# Antibody mutations against flavin reductase ActVB

Target, flavin reductase ActVB from Micromonospora: MISADPSELDDTRREPLDLDGFRAAMASFPTGVTIVTTQGPEDTPYGFTANSFCSVSLEPPMILVCLSRTARSFPVFQGCEQFAVSILQAHHTELARRFASKRGDKFAQGRFVRTANGLTVVDGAVAVIECDLHQQHEAGDHVILVGLVHSVRMAATRSPALYVDRAFGAVGPMPAG

Starting antibody Fv, numbered sequentially along each chain: VH: EVQLQQSGAELVKPGASVKLSCTASGFGPNDRFIHWVKQRPEQGLEWIGRINLVFGTTKYDPKFQGKATITADTSSNSAYLQLSSLTSEDTAVYYCSRLDGVPVMAYWGQGTLVTVSA VL: DIQMTQSPSSLSASLGGKVTITCKASQDISRYLAWYQHKPGKGPRLLIHYAYLLQPGIPSRFSGSGSGRDYSFSISNLEPEDIATYYCLQYYGLPTFGGGTKLEIK

The predicted pose of the binder on its target:
């Protein structure tokens, strides 16, 4: 749009970002769903839900997850030495909602097991990935946790949860091909 | 540039205690641990222990349990190594070290010589 | 407690040559192994981590390899500045050093 009034000068080269549009765009990208866990100093488990899980490197094997700086678990992850990622099954949606909240009783219900490395993980997850905390990178209101992977286990039966348009789903049948 | 500054040389008597300091500079979010390492004259390196600067928790090699105490002051990015009940076997150079972008000791202080002599 | 057996304890080699140092762990350490160079009067210098990943600024004539329990470290095209004692360190569990290898160049 060109202004018809010469006294109106607009030095702005770019329209302000539509934040609701940004959120909608992010939500439209289908992801899996994970629960990220660690043990605190008194062997207390902490965790959060992440759909920002990503592989980083094969050699060495590395992954990342993003954690909000306002999460109740943030201080624990700042000091942790290792963490685990449980890739969720489609039937784990209640756990995913619970671990996305700021509730204090996240581990009170649901099935969890302890790994040989001492981490609490979701029993029956699609996969469990255990990492040493390699690096953290500040990125606005989040930190990126980079993990150096030292253990992977896969479930025999796998029906991964999906998250898209702020709703949980499951993988549908593959087209004949 | 990351630098670790260690306290100066110590001359101490058997049976006494000594407290060594290590102050780090130039920190980022990946600087969460300080490690301590011992080297006796003409001998190899021995890991003593480390402190988690976020939690204040420590881990020690079993050989140093009861001998070494590691503490920290997070407001000054400093860690301390206290050695108790000193003997001639404690005569050594003591290094502090930090991580940098990898999960292993990357930056090292200059070392502090402790001499235990009657 | 993971023990590291480093060999040899000492080496002598000619300028421009190649040397190889080995470390054997008492259990599988999954490449959680570092190599350090240590010169008198200075703190140790990290050369390699994760068995084969070279630190920034370290010349490519330094290399590492291995997996499981068995690890190797090599220096090619030896230079006078390579005179030092070299240590492996496992960091899979509570860190432990190998016994060290003193390198002399004749």
């Amino acid at each position: 749009m060109i202004s018809a009034d010469p006294s109106e000068l607009d030095d702005t080269r770019r329209e302000p970002l539509d934040l609701d549009g940004f959120r909608a765009a992010m939500a439209s990208f289908p992801t899996g769903v994970t629960i990220v866990t660690t043990q605190g100093p008194e062997d207390t488990p902490y965790g959060f839900t992440a759909n920002s899980f990503c592989s980083v490197s094969l050699e060495p094997p590395m992954i990342l997850v993003c954690l909000s700086r306002t999460a109740r678990s943030f201080p624990v992850f700042q000091g942790c030495e290792q963490f685990a990622v449980s890739i969720l099954q489609a039937h784990h949606t209640e756990l995913a909602r619970r671990f996305a909240s700021k509730r204090g009783d996240k581990f009170a219900q649901g099935r969890f097991v302890r790994t040989a490395n001492g981490l609490t993980v979701v029993d029956g997850a699609v996969a469990v990935i255990e990492c040493d905390l390699h690096q953290q990178h500040e990125a606005g209101d989040h930190v990126i946790l980079v993990g150096l992977v030292h253990s992977v286990r896969m479930a025999a039966t796998r029906s991964p949860a999906l998250y898209v348009d702020r709703a949980f789903g499951a993988v549908g049948p593959m087209p004949a091909g | 540039e990351v630098q670790l500054q260690q306290s100066g040389a110590e001359l101490v008597k058997p049976g006494a205690s000594v407290k060594l300091s290590c102050t780090a500079s130039g920190f980022g979010p990946n600087d969460r641990f300080i490690h301590w390492v011992k080297q006796r004259p003409e001998q190899g390196l021995e890991w003593i222990g480390r402190i988690n600067l976020v939690f204040g928790t420590t881990k020690y090699d079993p050989k140093f349990q009861g001998k070494a105490t590691i503490t920290a002051d997070t407001s000054s990015n400093s860690a301390y190594l206290q050695l108790s009940s000193l003997t001639s076997e404690d005569t050594a150079v003591y290094y502090c070290s930090r991580l940098d972008g990898v999960p292993v000791m990357a930056y090292w202080g200059q070392g502090t010589l402790v001499t235990v002599s009657a | 407690d993971i023990q590291m057996t480093q060999s040899p304890s000492s080496l002598s080699a000619s300028l421009g040559g190649k040397v190889t140092i080995t470390c054997k762990a008492s259990q599988d350490i999954s490449r959680y192994l570092a190599w350090y160079q240590h010169k008198p009067g200075k703190g140790p210098r990290l050369l390699i981590h994760y068995a084969y990943l070279l630190q920034p600024g370290i010349p490519s004539r330094f290399s590492g390899s291995g997996s499981g329990r068995d690890y190797s470290f090599s220096i090619s095209n030896l230079e006078p500045e390579d005179i030092a004692t070299y240590y492996c360190l496992q960091y899979y569990g509570l860190p432990t050093f190998g016994g060290g290898t003193k390198l002399e160049i004749k």

All structures and outcomes here are model predictions, and no binding has been measured.

## VH asparagine 52 to histidine

Q: What does histidine do at this CDR-H2 position?

A: The design is predicted to bind worse than the starting sequence, which stays the parent. VH Asn52 hydrogen-bonds to the backbone of target Gly79, whereas histidine only grazes target Gln136. The antibody shifts, perhaps because the ring cannot fit where the amide sits.

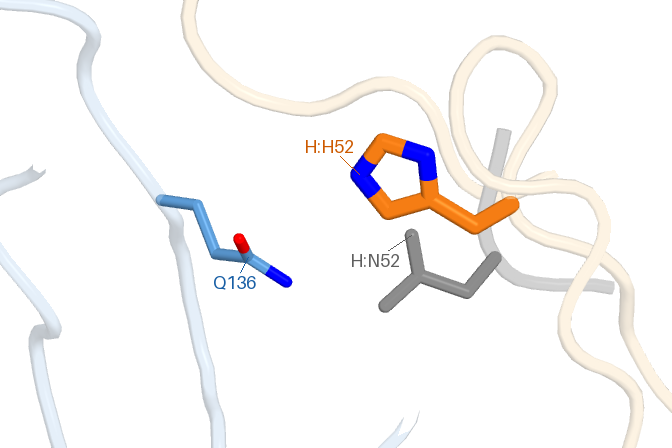
VH asparagine 52 (gray) to histidine (orange) with target Gln136 (blue), the parent overlaid on the new pose. Throughout, dashed lines are the polar contacts of just the one model drawn; the text goes by what most predictions agree on, which may be fewer bonds.

## VL tyrosine 52 to glycine

Q: What happens when CDR-L2 gives up this side chain?

A: The mutation is predicted to be neutral and is not kept. The hydrogen bond from VL Tyr52 to target Glu59 disappears, but VL Arg31 forms a salt bridge with that glutamate, which may compensate.

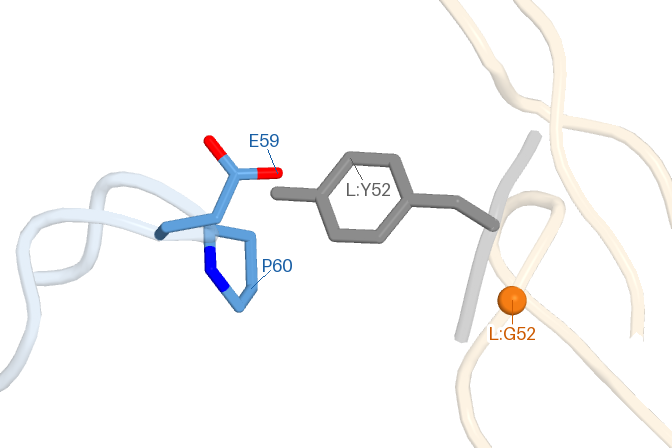
VL tyrosine 52 to glycine, with target Glu59 and Pro60.

## VH asparagine 52 to serine

Q: How does a smaller polar residue fare here?

A: By the model, this design is far less likely to bind, so the parent sequence stands. No reliable pose emerges for comparing contacts. Serine may be too short to reach the backbone of target Gly79 as asparagine does.

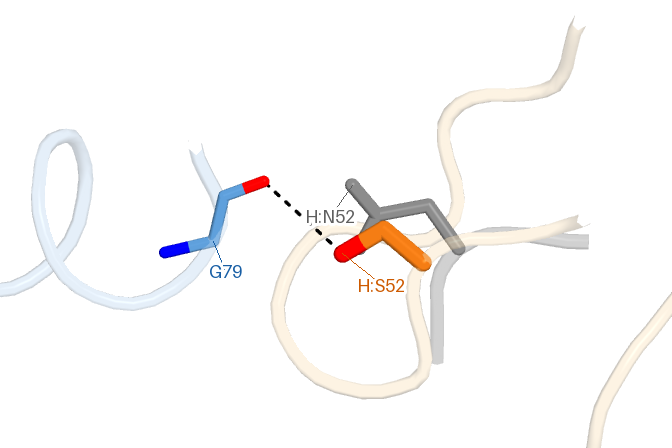
VH asparagine 52 to serine, with target Gly79.

## VL leucine 53 to phenylalanine

Q: What does an aromatic ring change at this CDR-L2 position?

A: Predicted binding is about the same, and leucine stays. Both side chains rest against target Pro60, so the larger nonpolar surface seems to add little.

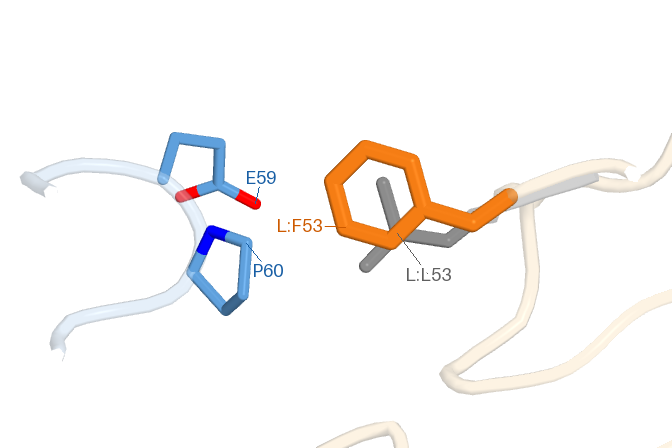
VL leucine 53 to phenylalanine, with target Glu59 and Pro60.

## VH phenylalanine 33 to tyrosine

Q: What follows from adding a hydroxyl to this CDR-H1 ring?

A: Affinity is expected to change little, and the mutation is left behind. VH Phe33 packs against target Glu81, while tyrosine only brushes Glu81 and Leu133. New contacts between VH Asn30 and target His137 may offset the looser fit.

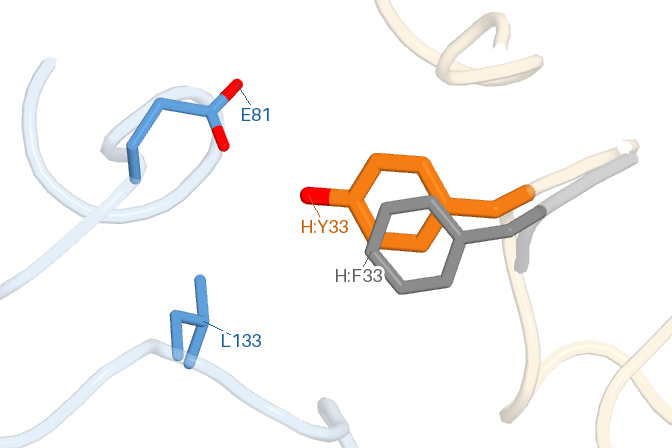
VH phenylalanine 33 to tyrosine with target Glu81 and Leu133, the parent overlaid on the new pose.

## VH proline 29 to isoleucine

Q: How does isoleucine compare with proline in CDR-H1?

A: It is predicted to strengthen binding, and this design becomes the parent sequence. Proline only skims target Gln136 and Glu138. Isoleucine packs against target Gln136 and Val143, and its backbone hydrogen-bonds to Gln136. Longer nonpolar reach and the backbone NH that proline lacks could both help. Nearby, VH Arg32 moves its hydrogen bond from the backbone of target Gln78 to that of Cys80.

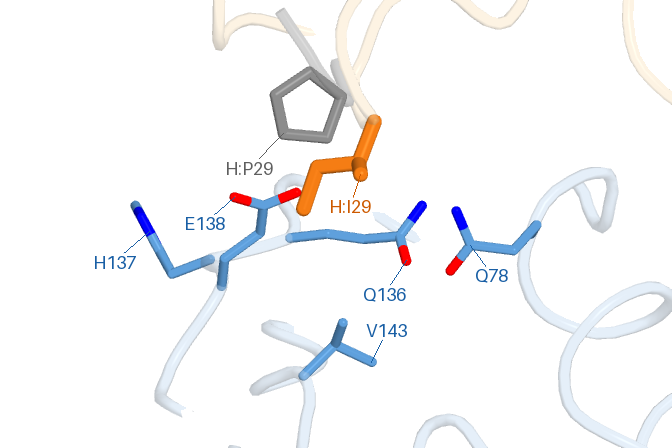
VH proline 29 to isoleucine, with target Gln136, Glu138 and Val143.

## VH leucine 99 to phenylalanine

Q: What does extra bulk do at this CDR-H3 position?

A: The model predicts a neutral effect, leaving the parent sequence unchanged. Neither residue makes lasting contact with the target, which plausibly explains the indifference.

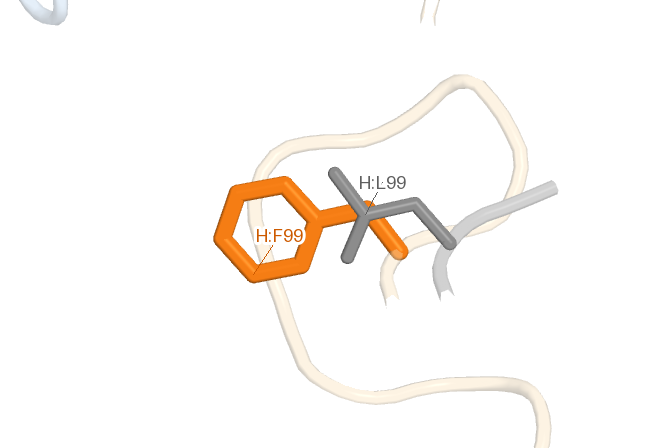
VH leucine 99 to phenylalanine, with no target residue near enough to draw.

## VH phenylalanine 55 to isoleucine

Q: What happens when a branched side chain replaces this CDR-H2 ring?

A: The design is predicted to bind much worse and is dropped. VH Phe55 lies against target Pro41, Val76 and Gly79, but isoleucine reaches only Gly79. The pose shifts, and VH Phe33 loses its packing on target Glu81. The broad ring probably anchors this edge of the interface.

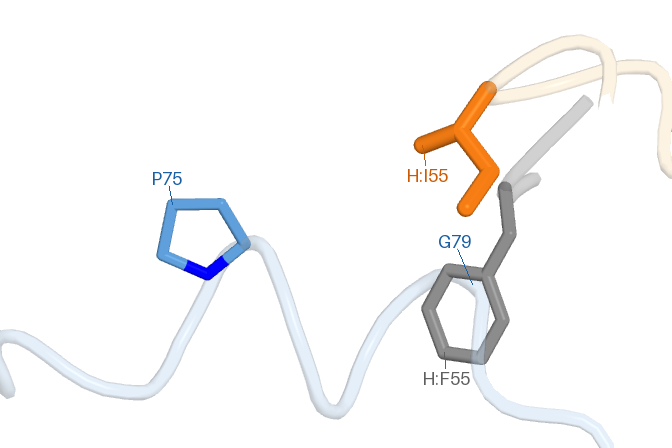
VH phenylalanine 55 to isoleucine with target Pro75 and Gly79, the parent overlaid on the new pose.

## VH isoleucine 29 to tryptophan

Q: How does a much larger side chain fare here?

A: Tryptophan is expected to reduce affinity, so isoleucine remains. The indole leans on target Glu138, giving up the packing on Gln136 and Val143 and the backbone hydrogen bond to Gln136. It may be too bulky to sit where isoleucine does.

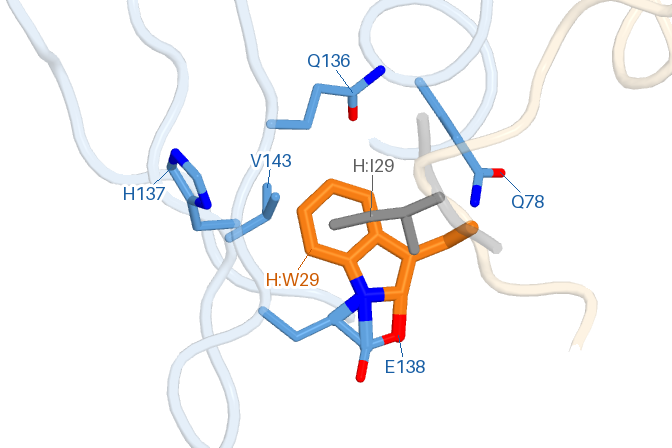
VH isoleucine 29 to tryptophan, with target Gln136, Glu138 and Val143.

## VH glycine 101 to aspartate

Q: What is the effect of an acidic side chain at this CDR-H3 position?

A: It is predicted to be deleterious, and the parent sequence keeps glycine. The residue's backbone hydrogen bond moves from target Gln135 to His134, and VL Tyr32 loses its hydrogen bond and packing with target Asp132. Glycine's small size and flexibility may let the loop lie close to this strand.

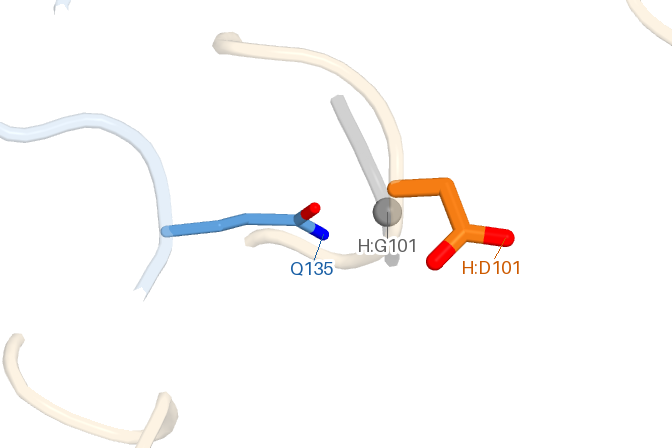
VH glycine 101 to aspartate with target Gln135, the parent overlaid on the new pose.

## VH isoleucine 29 to threonine

Q: What about a smaller, polar branched residue?

A: Threonine is predicted to weaken binding and is not adopted. Like tryptophan, it packs on target Glu138 and loses isoleucine's contacts with Gln136 and Val143. Both have a backbone NH, so that alone seems insufficient without a nonpolar side chain of suitable size.

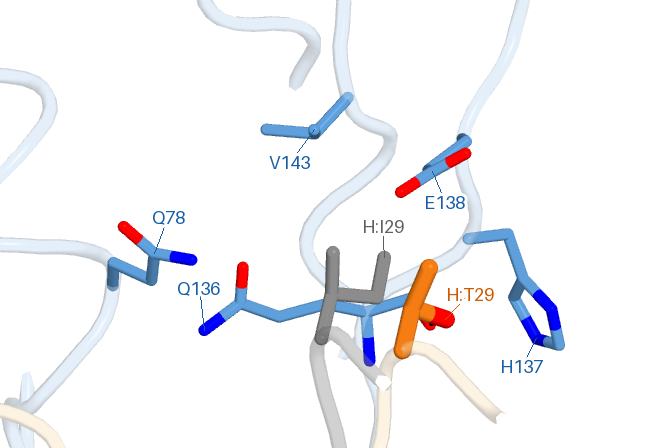
VH isoleucine 29 to threonine, with target Gln136, Glu138 and Val143.

## VH arginine 32 to asparagine

Q: What does a short, neutral amide do at this CDR-H1 position?

A: A large drop in affinity is expected, so arginine stays. VH Arg32 hydrogen-bonds to the backbones of target Cys80 and Leu133 and packs against Leu133. Asparagine merely grazes target Gln136, and the pose shifts, costing VH Ile29 its packing there. Bridging the two target segments probably takes arginine's length and multiple hydrogen-bond donors.

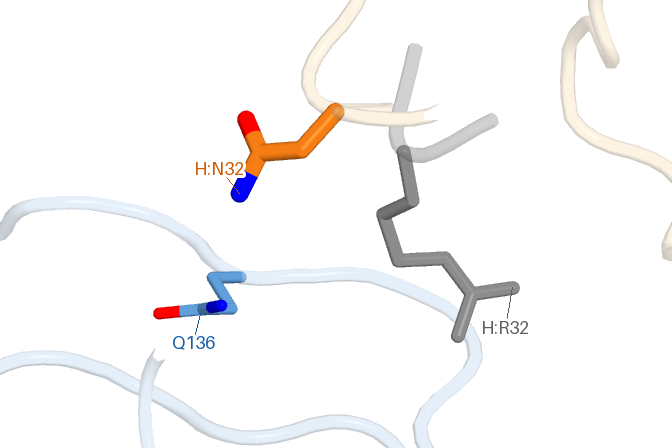
VH arginine 32 to asparagine with target Gln136, the parent overlaid on the new pose.

## VH asparagine 52 to tyrosine

Q: How does a large ring bearing a hydroxyl fare here?

A: The model finds this design much less likely to bind, and it is set aside. It has no dependable pose. Together with histidine and serine, it suggests that the hydrogen bond to target Gly79 needs asparagine's particular size and geometry.

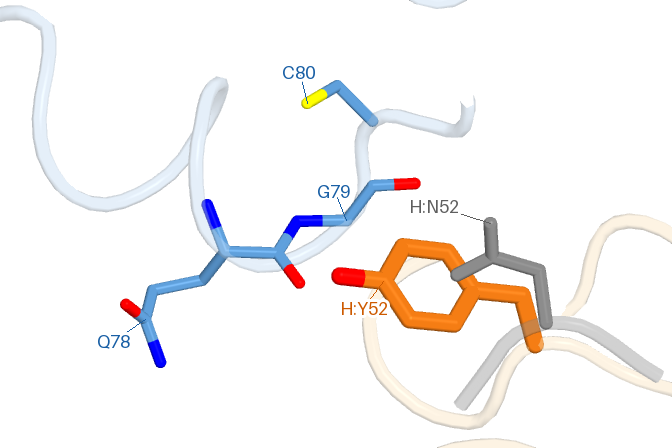
VH asparagine 52 to tyrosine with target Gln78, Gly79 and Cys80, the variant overlaid on the parent's pose.

## VH isoleucine 34 to alanine

Q: What comes of trimming this CDR-H1 side chain?

A: The mutation is predicted to be beneficial and is carried forward. Neither residue touches the target consistently, so contacts do not explain the gain. An indirect effect on the loop's shape is possible.

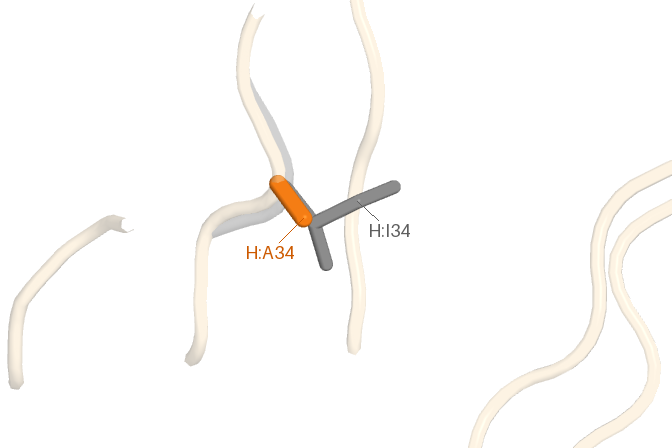
VH isoleucine 34 to alanine, with no target residue near enough to draw.

## The resulting design

The best design combines VH proline 29 to isoleucine with VH isoleucine 34 to alanine. It is predicted to bind far better than the starting antibody, with a confidently modelled interface.

Final sequence: VH: EVQLQQSGAELVKPGASVKLSCTASGFGINDRFAHWVKQRPEQGLEWIGRINLVFGTTKYDPKFQGKATITADTSSNSAYLQLSSLTSEDTAVYYCSRLDGVPVMAYWGQGTLVTVSA VL: DIQMTQSPSSLSASLGGKVTITCKASQDISRYLAWYQHKPGKGPRLLIHYAYLLQPGIPSRFSGSGSGRDYSFSISNLEPEDIATYYCLQYYGLPTFGGGTKLEIK

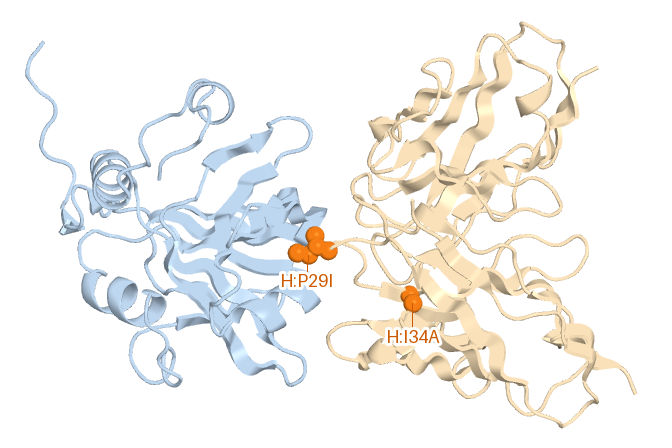
The final complex, with the target pale blue, the antibody pale orange and the mutated side chains as orange spheres.

## What the target wants from a binder

The predictions favor a close fit around target residues 76 to 81 and the strand from 132 to 136. They call for asparagine at VH 52 to hydrogen-bond with target Gly79, a broad ring at VH 55 to cover Pro41 and Val76, and arginine at VH 32 to bridge Cys80 and Leu133. VH 29 suits a medium-sized nonpolar residue against target Gln136 and Val143. Glycine is preferred to aspartate at VH 101, and alanine to isoleucine at VH 34.

Salt bridges from VH Arg50 and Lys59 to target Glu81 also support the modelled interface, as do contacts from VL Tyr32 and Tyr50 to target Leu148, although these residues are not varied. VH 33, VH 99, VL 52 and VL 53 tolerate the mutations tried without predicted gain.

The model argues against resizing VH Asn52, shortening VH Arg32, removing the ring of VH Phe55, or putting a very bulky or small polar residue at VH 29.